Designing an antibody against a DUF2384 domain-containing protein

The target is a DUF2384 domain-containing protein from an unclassified Alcanivorax.

Target sequence: MAKRTEYTRAQAIALISRQAARILGSQDNATEWLNTPNQALGMAKPIDLLGTGSGATQVRSVLSAIEHGGPV

Starting antibody Fv, with each chain numbered sequentially: VH: EVQLVQSGAEVKKPGESLKISCKGSGYTFTSYYMHWVRQAPGQRLEWMGSINAGSGNPAYNQKFKDRFVFSLDTSVSTAYLQISSLKAEDTAVYYCARIERRAFAYWGQGTTVTVSS VL: DIQMTQSPSSVSASVGDRVTITCSASQGRLKLLNWYQQKPGKAPKLLIYHASKLQSGVPSRFSGSGSGTDFTLTISSLQPEDFATYYCQYTYNGQRTFGGGTKLEIK

Co-folded model of the target and the binder:
């Protein structure tokens, strides 16, 4: 089985939750953010996008924008 | 230390245009968004939008989608706010600001714009 | 869209008093409410971020609390230099909305 840099959905959730907690200031904020429909994600909940590679990439991109002071 | 220095006050007539500058120093300019905030006399602060200093992509508050343009010159670490077809209601102080930890931690000193006949 | 209701719109208090200012958002649950002080002719100054965290260099008499949609700024012992207008600011789904402000007069 070929592997490049793939994560299970559970691993993606864990990594992205840790990133969100750092950026949003707490685990409580990260949990709420992950479960809140987000306009930058077409009103999808970030947590619901973590089952696909493209969805996880979109969620990480939104978190990066937040970290760098973006409007999202 | 982070500093945002804005261009000086402007007095204009309706129909004219202006361009406000905001020079950032003490950080990597292209790594952060620059935000614009307006305050009309005696009024609350209003977020106008932002520009990604790395990509040049602006995002506007819908209220400010018309006549307001954000731009950059990254070679001199400067963001610009251009206002065209000036109206009396554009009279305000315009601030640039940078976010840290999702709060406006750094502010320019403000540029006072007066539009009168 | 999110609306911010800040109260009171003005308050007059004496040096040494405890002053409480409130801010309510129409929706949202994140502790991403910020408080700013603005003196006449000056840019706003960040006081509190993430509802309760004190910005560096801000006196400890300032504190913030709250969660969900209801937040407070408290000045535990009012000083003469605290004359200013105070603004809350909330971010929800990319929107950044300021409250209407509270003008604090010291007498």
């Amino acid at each position: 089985m070929a592997k490049r840099t793939e994560y299970t959905r559970a691993q993606a959730i864990a990594l992205i939750s840790r990133q969100a907690a750092r950026i949003l200031g707490s685990q409580d904020n990260a949990t709420e953010w992950l479960n809140t429909p987000n306009q930058a994600l077409g009103m999808a909940k970030p947590i619901d996008l973590l089952g696909t590679g493209s969805g996880a990439t979109q969620v990480r991109s939104v978190l990066s924008a937040i970290e760098h002071g973006g409007p999202v | 230390e982070v500093q945002l220095v804005q261009s000086g006050a402007e007095v204009k007539k309706p129909g004219e245009s202006l361009k406000i500058s905001c020079k950032g120093s003490g950080y990597t300019f292209t790594s952060y968004y620059m935000h614009w905030v307006r305050q009309a006399p005696g009024q609350r602060l209003e977020w106008m939008g932002s520009i990604n200093a790395g990509s040049g992509n602006p995002a506007y508050n819908q209220k400010f989608k018309d006549r307001f343009v954000f731009s950059l010159d990254t070679s001199v670490s400067t963001a610009y706010l251009q206002i065209s077809s000036l109206k009396a209601e554009d009279t305000a102080v315009y601030y640039c600001a940078r976010i840290e930890r999702r709060a406006f931690a750094y502010w320019g000193q403000g540029t006072t714009v007066t539009v009168s006949s | 869209d999110i609306q911010m209701t800040q109260s009171p719109s003005s308050v007059s208090a004496s040096v040494g008093d405890r002053v409480t200012i409130t801010c309510s958002a129409s929706q949202g649950r994140l502790k991403l409410l910020n408080w700013y002080q603005q003196k006449p002719g000056k840019a706003p100054k960040l006081l509190i971020y993430h509802a309760s965290k004190l910005q560096s260099g801000v006196p400890s008499r300032f504190s913030g609390s709250g969660s969900g949609t209801d937040f407070t700024l408290t000045i535990s012992s009012l000083q003469p230099e605290d004359f200013a207008t105070y603004y809350c600011q909330y971010t929800y789904n990319g929107q950044r909305t300021f409250g209407g402000g509270t003008k604090l007069e010291i007498k």

Nothing here is measured in a lab: every structure is computed, and every effect on binding is a prediction.

Trial 1. Is the light-chain G94Q variant a stronger binder? Prediction: no, it is far weaker. G94, in CDR-L3, only grazes the target's last residues, P71 and V72. With glutamine there, the antibody cannot be placed reliably on the target. This version of the loop may need glycine's small size or flexibility, though the contacts cannot show that. The starting design remains the running best.

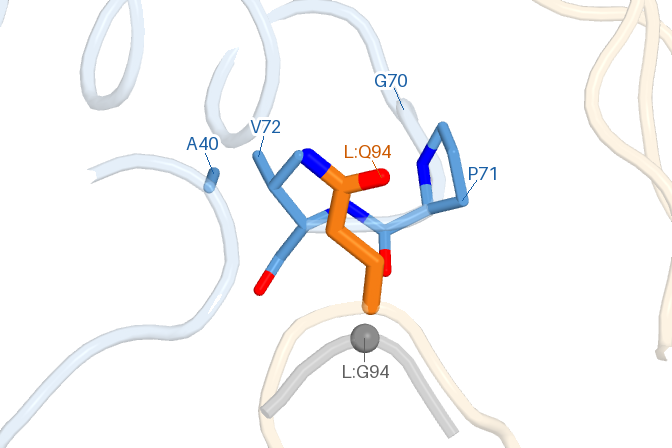
Light-chain G94Q is laid onto the starting design's pose near target A40, G70, P71 and V72, with the old side chain gray, the new one orange and the target's residues blue. Dashes in these pictures mark polar contacts in a single prediction; the text follows the consensus of the predictions, so the two can differ.

Trial 2. Compared with the running best, does heavy-chain H35I with light-chain G94A improve binding? Prediction: no, binding declines sharply. Heavy-chain H35, in CDR-H1, hydrogen-bonds to the backbone of target G69, which an isoleucine side chain cannot do. Alanine adds a methyl group near target P71 and V72. No dependable complex emerges, and either swap could be responsible. Both are dropped.

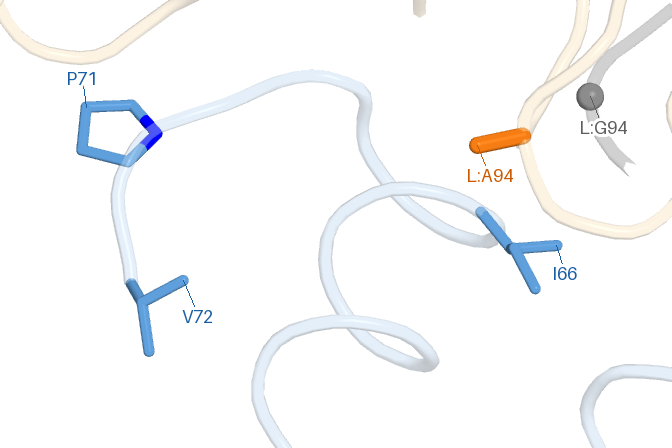
Light-chain G94A is shown with target I66, P71 and V72.

Trial 3. Is light-chain R96L a swap you would regret ordering? Prediction: no, it improves binding greatly. In CDR-L3, arginine's hydrogen bond to the backbone of target G70 gives way to leucine resting against target P71. Heavy-chain H35 also gains contact with P71, while light-chain L30 loses target N29. A proline ring is largely nonpolar, so it probably suits a compact hydrophobic neighbor better than a long, charged one. This variant becomes the running best.

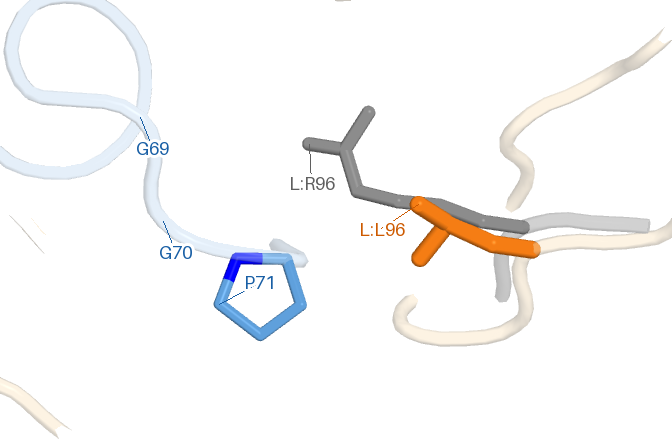
Light-chain R96L is shown with target G69, G70 and P71.

Trial 4. What is the net effect of heavy-chain Y33T on the running best? Prediction: a net loss in binding. This CDR-H1 tyrosine lies against target A65, G69, G70 and P71, and its backbone hydrogen-bonds to that of target H68. Threonine keeps the bond and the glycine contacts but no longer reaches A65 or P71. Light-chain K31 gains a backbone hydrogen bond to target N29 and light-chain L32 meets target L24, but these apparently cannot make up for the missing ring. Tyrosine stays.

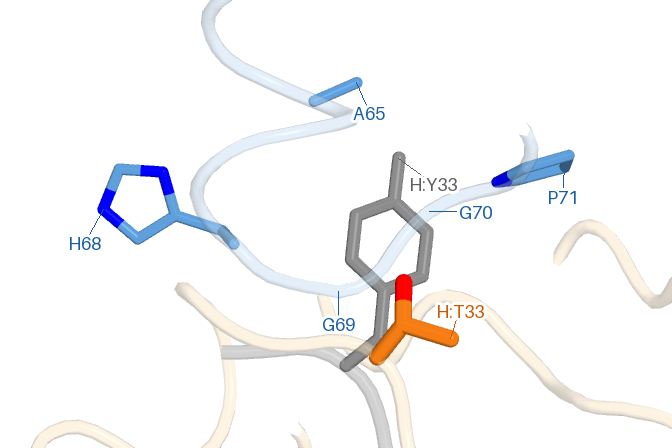
Heavy-chain Y33T is shown with target A65, H68, G69, G70 and P71.

Trial 5. Is binding impaired by light-chain G94N? Prediction: no, it is preserved. In the running best, G94 forms a backbone-to-backbone hydrogen bond with target P71. Asparagine gives that up and leans on target V72, in what looks like an even trade. Glycine is therefore not essential in this design, but with nothing gained it is kept.

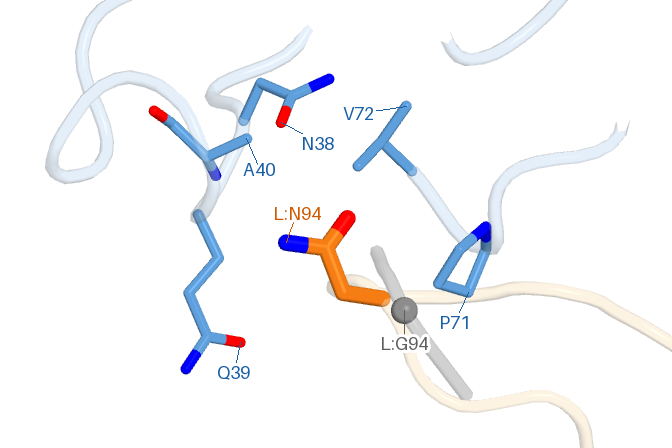
Light-chain G94N is shown with target N38, Q39, A40, P71 and V72.

Trial 6. Is heavy-chain R102T tolerated without loss of affinity? Prediction: yes, and affinity even improves. The CDR-H3 arginine touches target I66 and hydrogen-bonds to the backbone of target V72, whereas threonine only brushes target I23, L24, I66 and V72. Around it, light-chain L30 regains target N29, K31 makes its backbone hydrogen bond to N29, and L32 meets target V72. Heavy-chain H35 and W47 lose target P71, and light-chain N93 loses its firm contact with target Q39. Removing a bulky charge from a hydrophobic patch plausibly lets the interface settle better. R102T joins R96L in the running best.

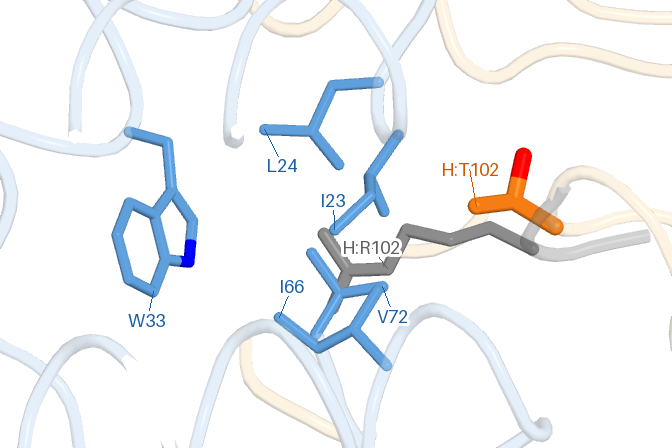
Heavy-chain R102T is shown with target I23, L24, W33, I66 and V72.

Trial 7. On this running best, does light-chain G94Q give a stronger binder? Prediction: no, it binds about as well. Where glycine skims target P71 and V72, glutamine sits against target Q39 and P71. The same swap is very costly in trial 1, so its effect depends on the surroundings, perhaps because replacing the arginines leaves more room. It is not carried forward.

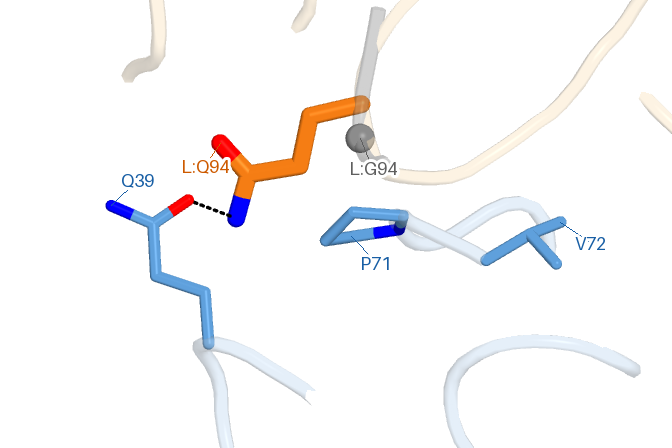
Light-chain G94Q is shown with target Q39, P71 and V72.

Trial 8. Does the heavy-chain Y33W version bind better than the running best? Prediction: no, binding is on a par. Tryptophan reproduces tyrosine's backbone hydrogen bond with target H68 and its contacts with target G69, G70 and P71. Glycines leave the backbone exposed, and either flat aromatic side chain seems able to cover it. Tyrosine is retained.

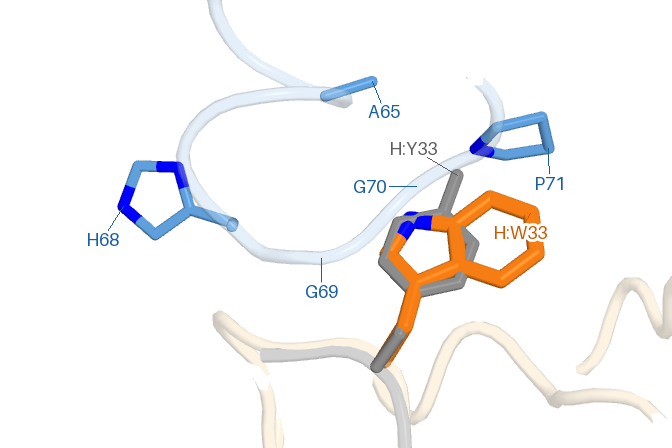
Heavy-chain Y33W is shown with target A65, H68, G69, G70 and P71.

Trial 9. Would you regret ordering light-chain K53R? Prediction: not really; binding is essentially unchanged. The CDR-L2 lysine hydrogen-bonds to the backbone of target G25. Arginine keeps the positive charge but only grazes G25, and light-chain L30 loses contact with target W33. The lysine's bond appears to contribute little. The running best stands.

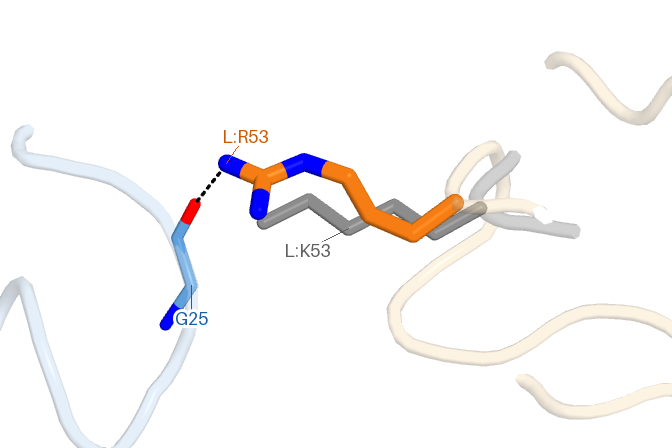
Light-chain K53R is shown with target G25.

Trial 10. What is the net effect of light-chain L32W? Prediction: a large loss in binding. Leucine, in CDR-L1, rests against target V72. Tryptophan keeps that contact and reaches target L24 and W33, while light-chain L30 loses target N29. Touching more of the target need not help: the large ring may crowd the site and shift its own loop, though the contacts alone do not explain so steep a fall. Leucine stays.

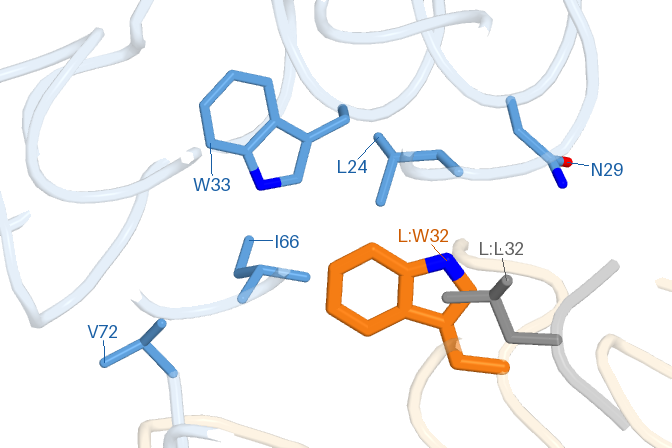
Light-chain L32W is shown with target L24, N29, W33, I66 and V72.

Trial 11. Is binding impaired by heavy-chain S55N with light-chain K31E? Prediction: yes, severely. Heavy-chain S55, in CDR-H2, has no consistent target contact, while light-chain K31, in CDR-L1, makes a backbone hydrogen bond to target N29. The variant has no trustworthy bound arrangement. Placing a negative charge on the loop that faces target E32 is a plausible cause, but neither swap is tested alone. Both are discarded.

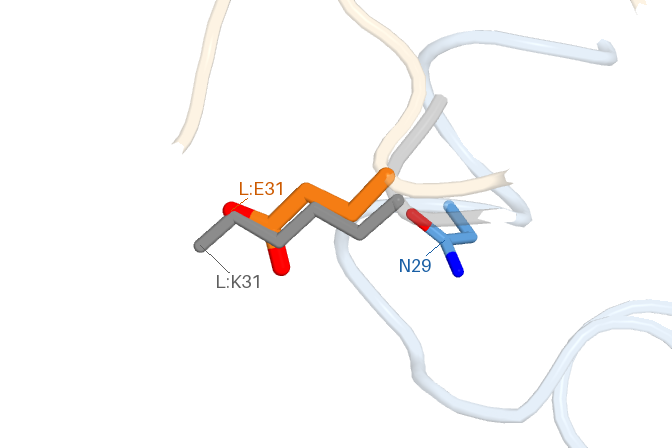
Light-chain K31E is shown with target N29.

Trial 12. Is heavy-chain S31G tolerated without loss of affinity? Prediction: yes, with affinity about the same. Serine and glycine at this CDR-H1 position each make only glancing contact with target H68, so the serine side chain seems to do little for the interface. The running best is unchanged.

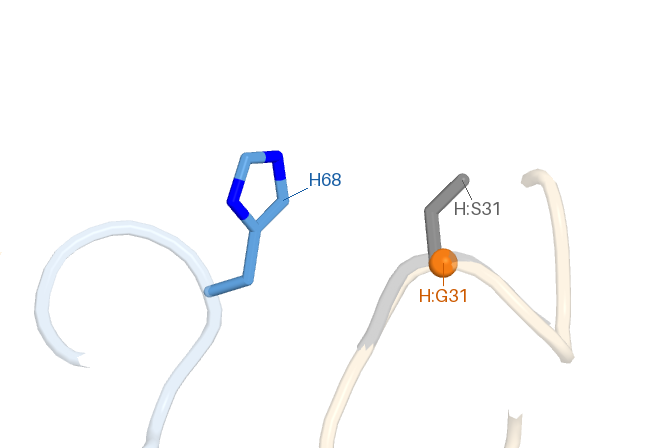
Heavy-chain S31G is shown with target H68.

Trial 13. Now that R102T is in place, does heavy-chain Y33T give a stronger binder? Prediction: no, a weaker one. Threonine keeps the backbone hydrogen bond with target H68 and the contact with G69, but gives up target G70 and P71. Light-chain K53 comes to lie against target G25, and light-chain L30 loses target W33. As in trial 4, the short side chain seems to cover too little of the target's tail, and tyrosine stays.

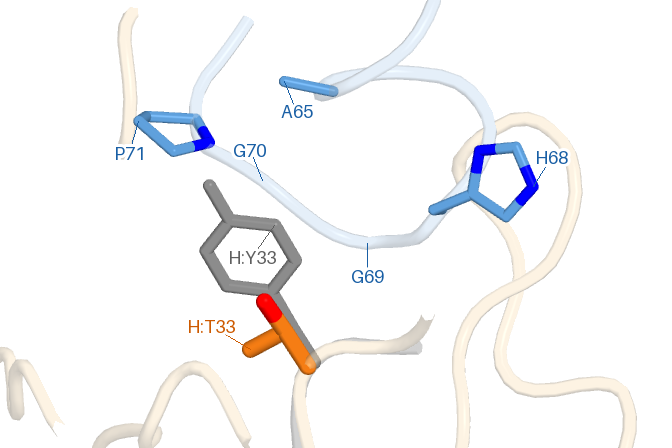
Heavy-chain Y33T is shown with target A65, H68, G69, G70 and P71.

Trial 14. Does heavy-chain Y33L improve on the running best? Prediction: no, binding declines steeply. Tyrosine's contacts along target H68 to P71 give way to a complex too uncertain to interpret. Since tryptophan serves here and leucine does not, the position probably needs a flat ring more than hydrophobicity alone. Why leucine fares worse than threonine is unexplained. The swap is dropped.

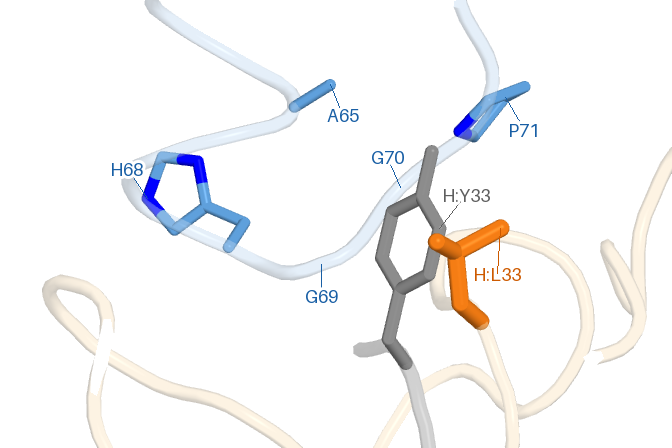
Heavy-chain Y33L is shown with target A65, H68, G69, G70 and P71.

Trial 15. Is heavy-chain Y33Q with light-chain G94I an order you would regret? Prediction: probably; binding gets much worse. Glutamine removes the ring lying over target G69 to P71, and isoleucine adds a branched side chain beside target P71 and V72. No reliable placement is found. The lost ring would fit the other heavy-chain Y33 results, but the isoleucine may also contribute. Neither is kept.

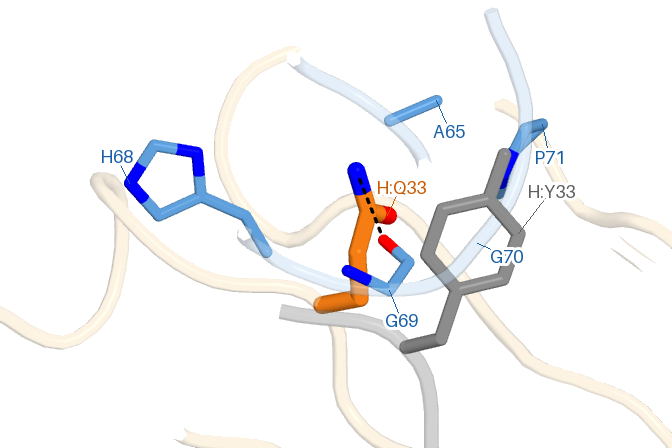
Heavy-chain Y33Q is shown with target A65, H68, G69, G70 and P71.

Trial 16. What is the net effect of heavy-chain S31L with light-chain N93W? Prediction: no appreciable change in binding. Leucine, like serine, only brushes target H68. In CDR-L3, asparagine's faint contacts with target P37, Q39 and V72 are replaced by tryptophan lying against target T36. Both positions seem peripheral enough to accept extra bulk without benefit, and the running best stands.

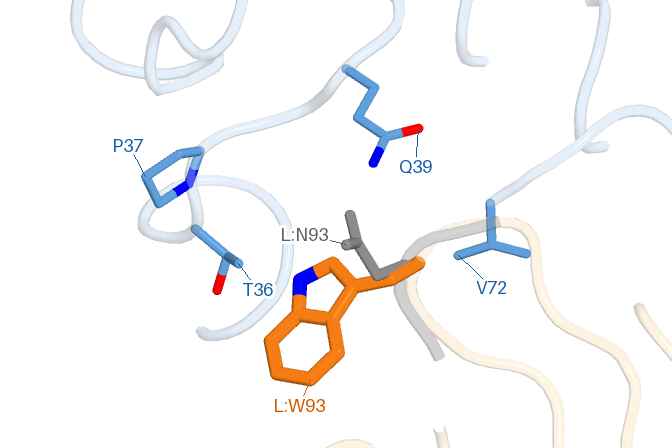
Light-chain N93W is shown with target T36, P37, Q39 and V72.

Trial 17. Is binding impaired by light-chain R29L? Prediction: yes, heavily. This CDR-L1 arginine lies against target E32, whereas leucine makes no lasting contact with the target. A long, positive side chain is a natural partner for glutamate, so lost charge attraction is a likely cause. Unlike the arginines replaced earlier, this one faces an acidic side chain, and it stays.

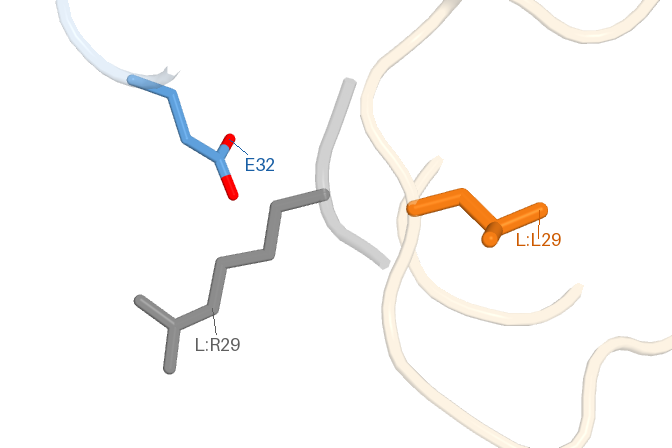
Light-chain R29L is shown with target E32.

Trial 18. Is light-chain H50W/N93Q tolerated without loss of affinity? Prediction: yes, and affinity improves. In CDR-L2, tryptophan lies against target L24 and G25 just as histidine does. Glutamine at light-chain 93 only skims target V72, without asparagine's faint contacts to target P37 and Q39. Light-chain K53 loses its hydrogen bond to the target G25 backbone. A broader, more hydrophobic ring over L24 could explain the gain, but the swaps are not separated, so neither can take the credit. Both are carried forward.

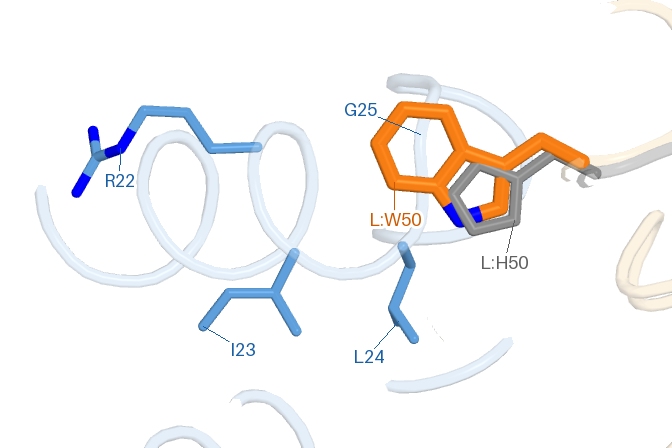
Light-chain H50W is shown with target R22, I23, L24 and G25.

The best design overall carries heavy-chain R102T and light-chain H50W/N93Q/R96L. It is predicted to bind far better than the starting design, with a confidently modelled interface.

Final sequence: VH: EVQLVQSGAEVKKPGESLKISCKGSGYTFTSYYMHWVRQAPGQRLEWMGSINAGSGNPAYNQKFKDRFVFSLDTSVSTAYLQISSLKAEDTAVYYCARIERTAFAYWGQGTTVTVSS VL: DIQMTQSPSSVSASVGDRVTITCSASQGRLKLLNWYQQKPGKAPKLLIYWASKLQSGVPSRFSGSGSGTDFTLTISSLQPEDFATYYCQYTYQGQLTFGGGTKLEIK

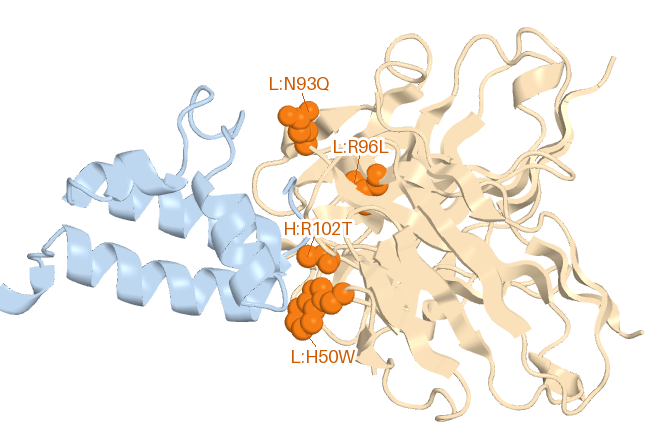
The whole final complex is shown with the target pale blue, the binder pale orange and the side chains that differ from the start as orange spheres.

What does this target want from a binder? Along target H68 to P71, the predictions favor an aromatic ring at heavy-chain 33, either tyrosine or tryptophan. In the final model, heavy-chain Y32 also lies against target H68, heavy-chain I99 touches target G69, and heavy-chain H35 hydrogen-bonds to the G69 backbone. Near the nonpolar target residues I66, P71 and V72, smaller uncharged side chains are favored over arginine, even at the cost of hydrogen bonds: leucine at light-chain 96 and threonine at heavy-chain 102.

On the light-chain side, the predictions favor R29 opposite target E32, and leucine at 32 against target L24 and V72. Between these light-chain residues, L30 lies against target N29, E32 and W33, and K31 makes a backbone hydrogen bond to N29. Light-chain T91 also touches target V72. Tryptophan at light-chain 50, over target L24 and G25, is favored together with glutamine at light-chain 93. Heavy-chain 31 appears permissive, and light-chain 94 accepts asparagine or glutamine in designs carrying R96L, without gain.

The predictions argue against non-aromatic residues at heavy-chain 33, tryptophan at light-chain 32 and removing the positive charge at light-chain 29. Isoleucine at heavy-chain 35 and glutamate at light-chain 31 also deserve caution, though each is seen only alongside another swap.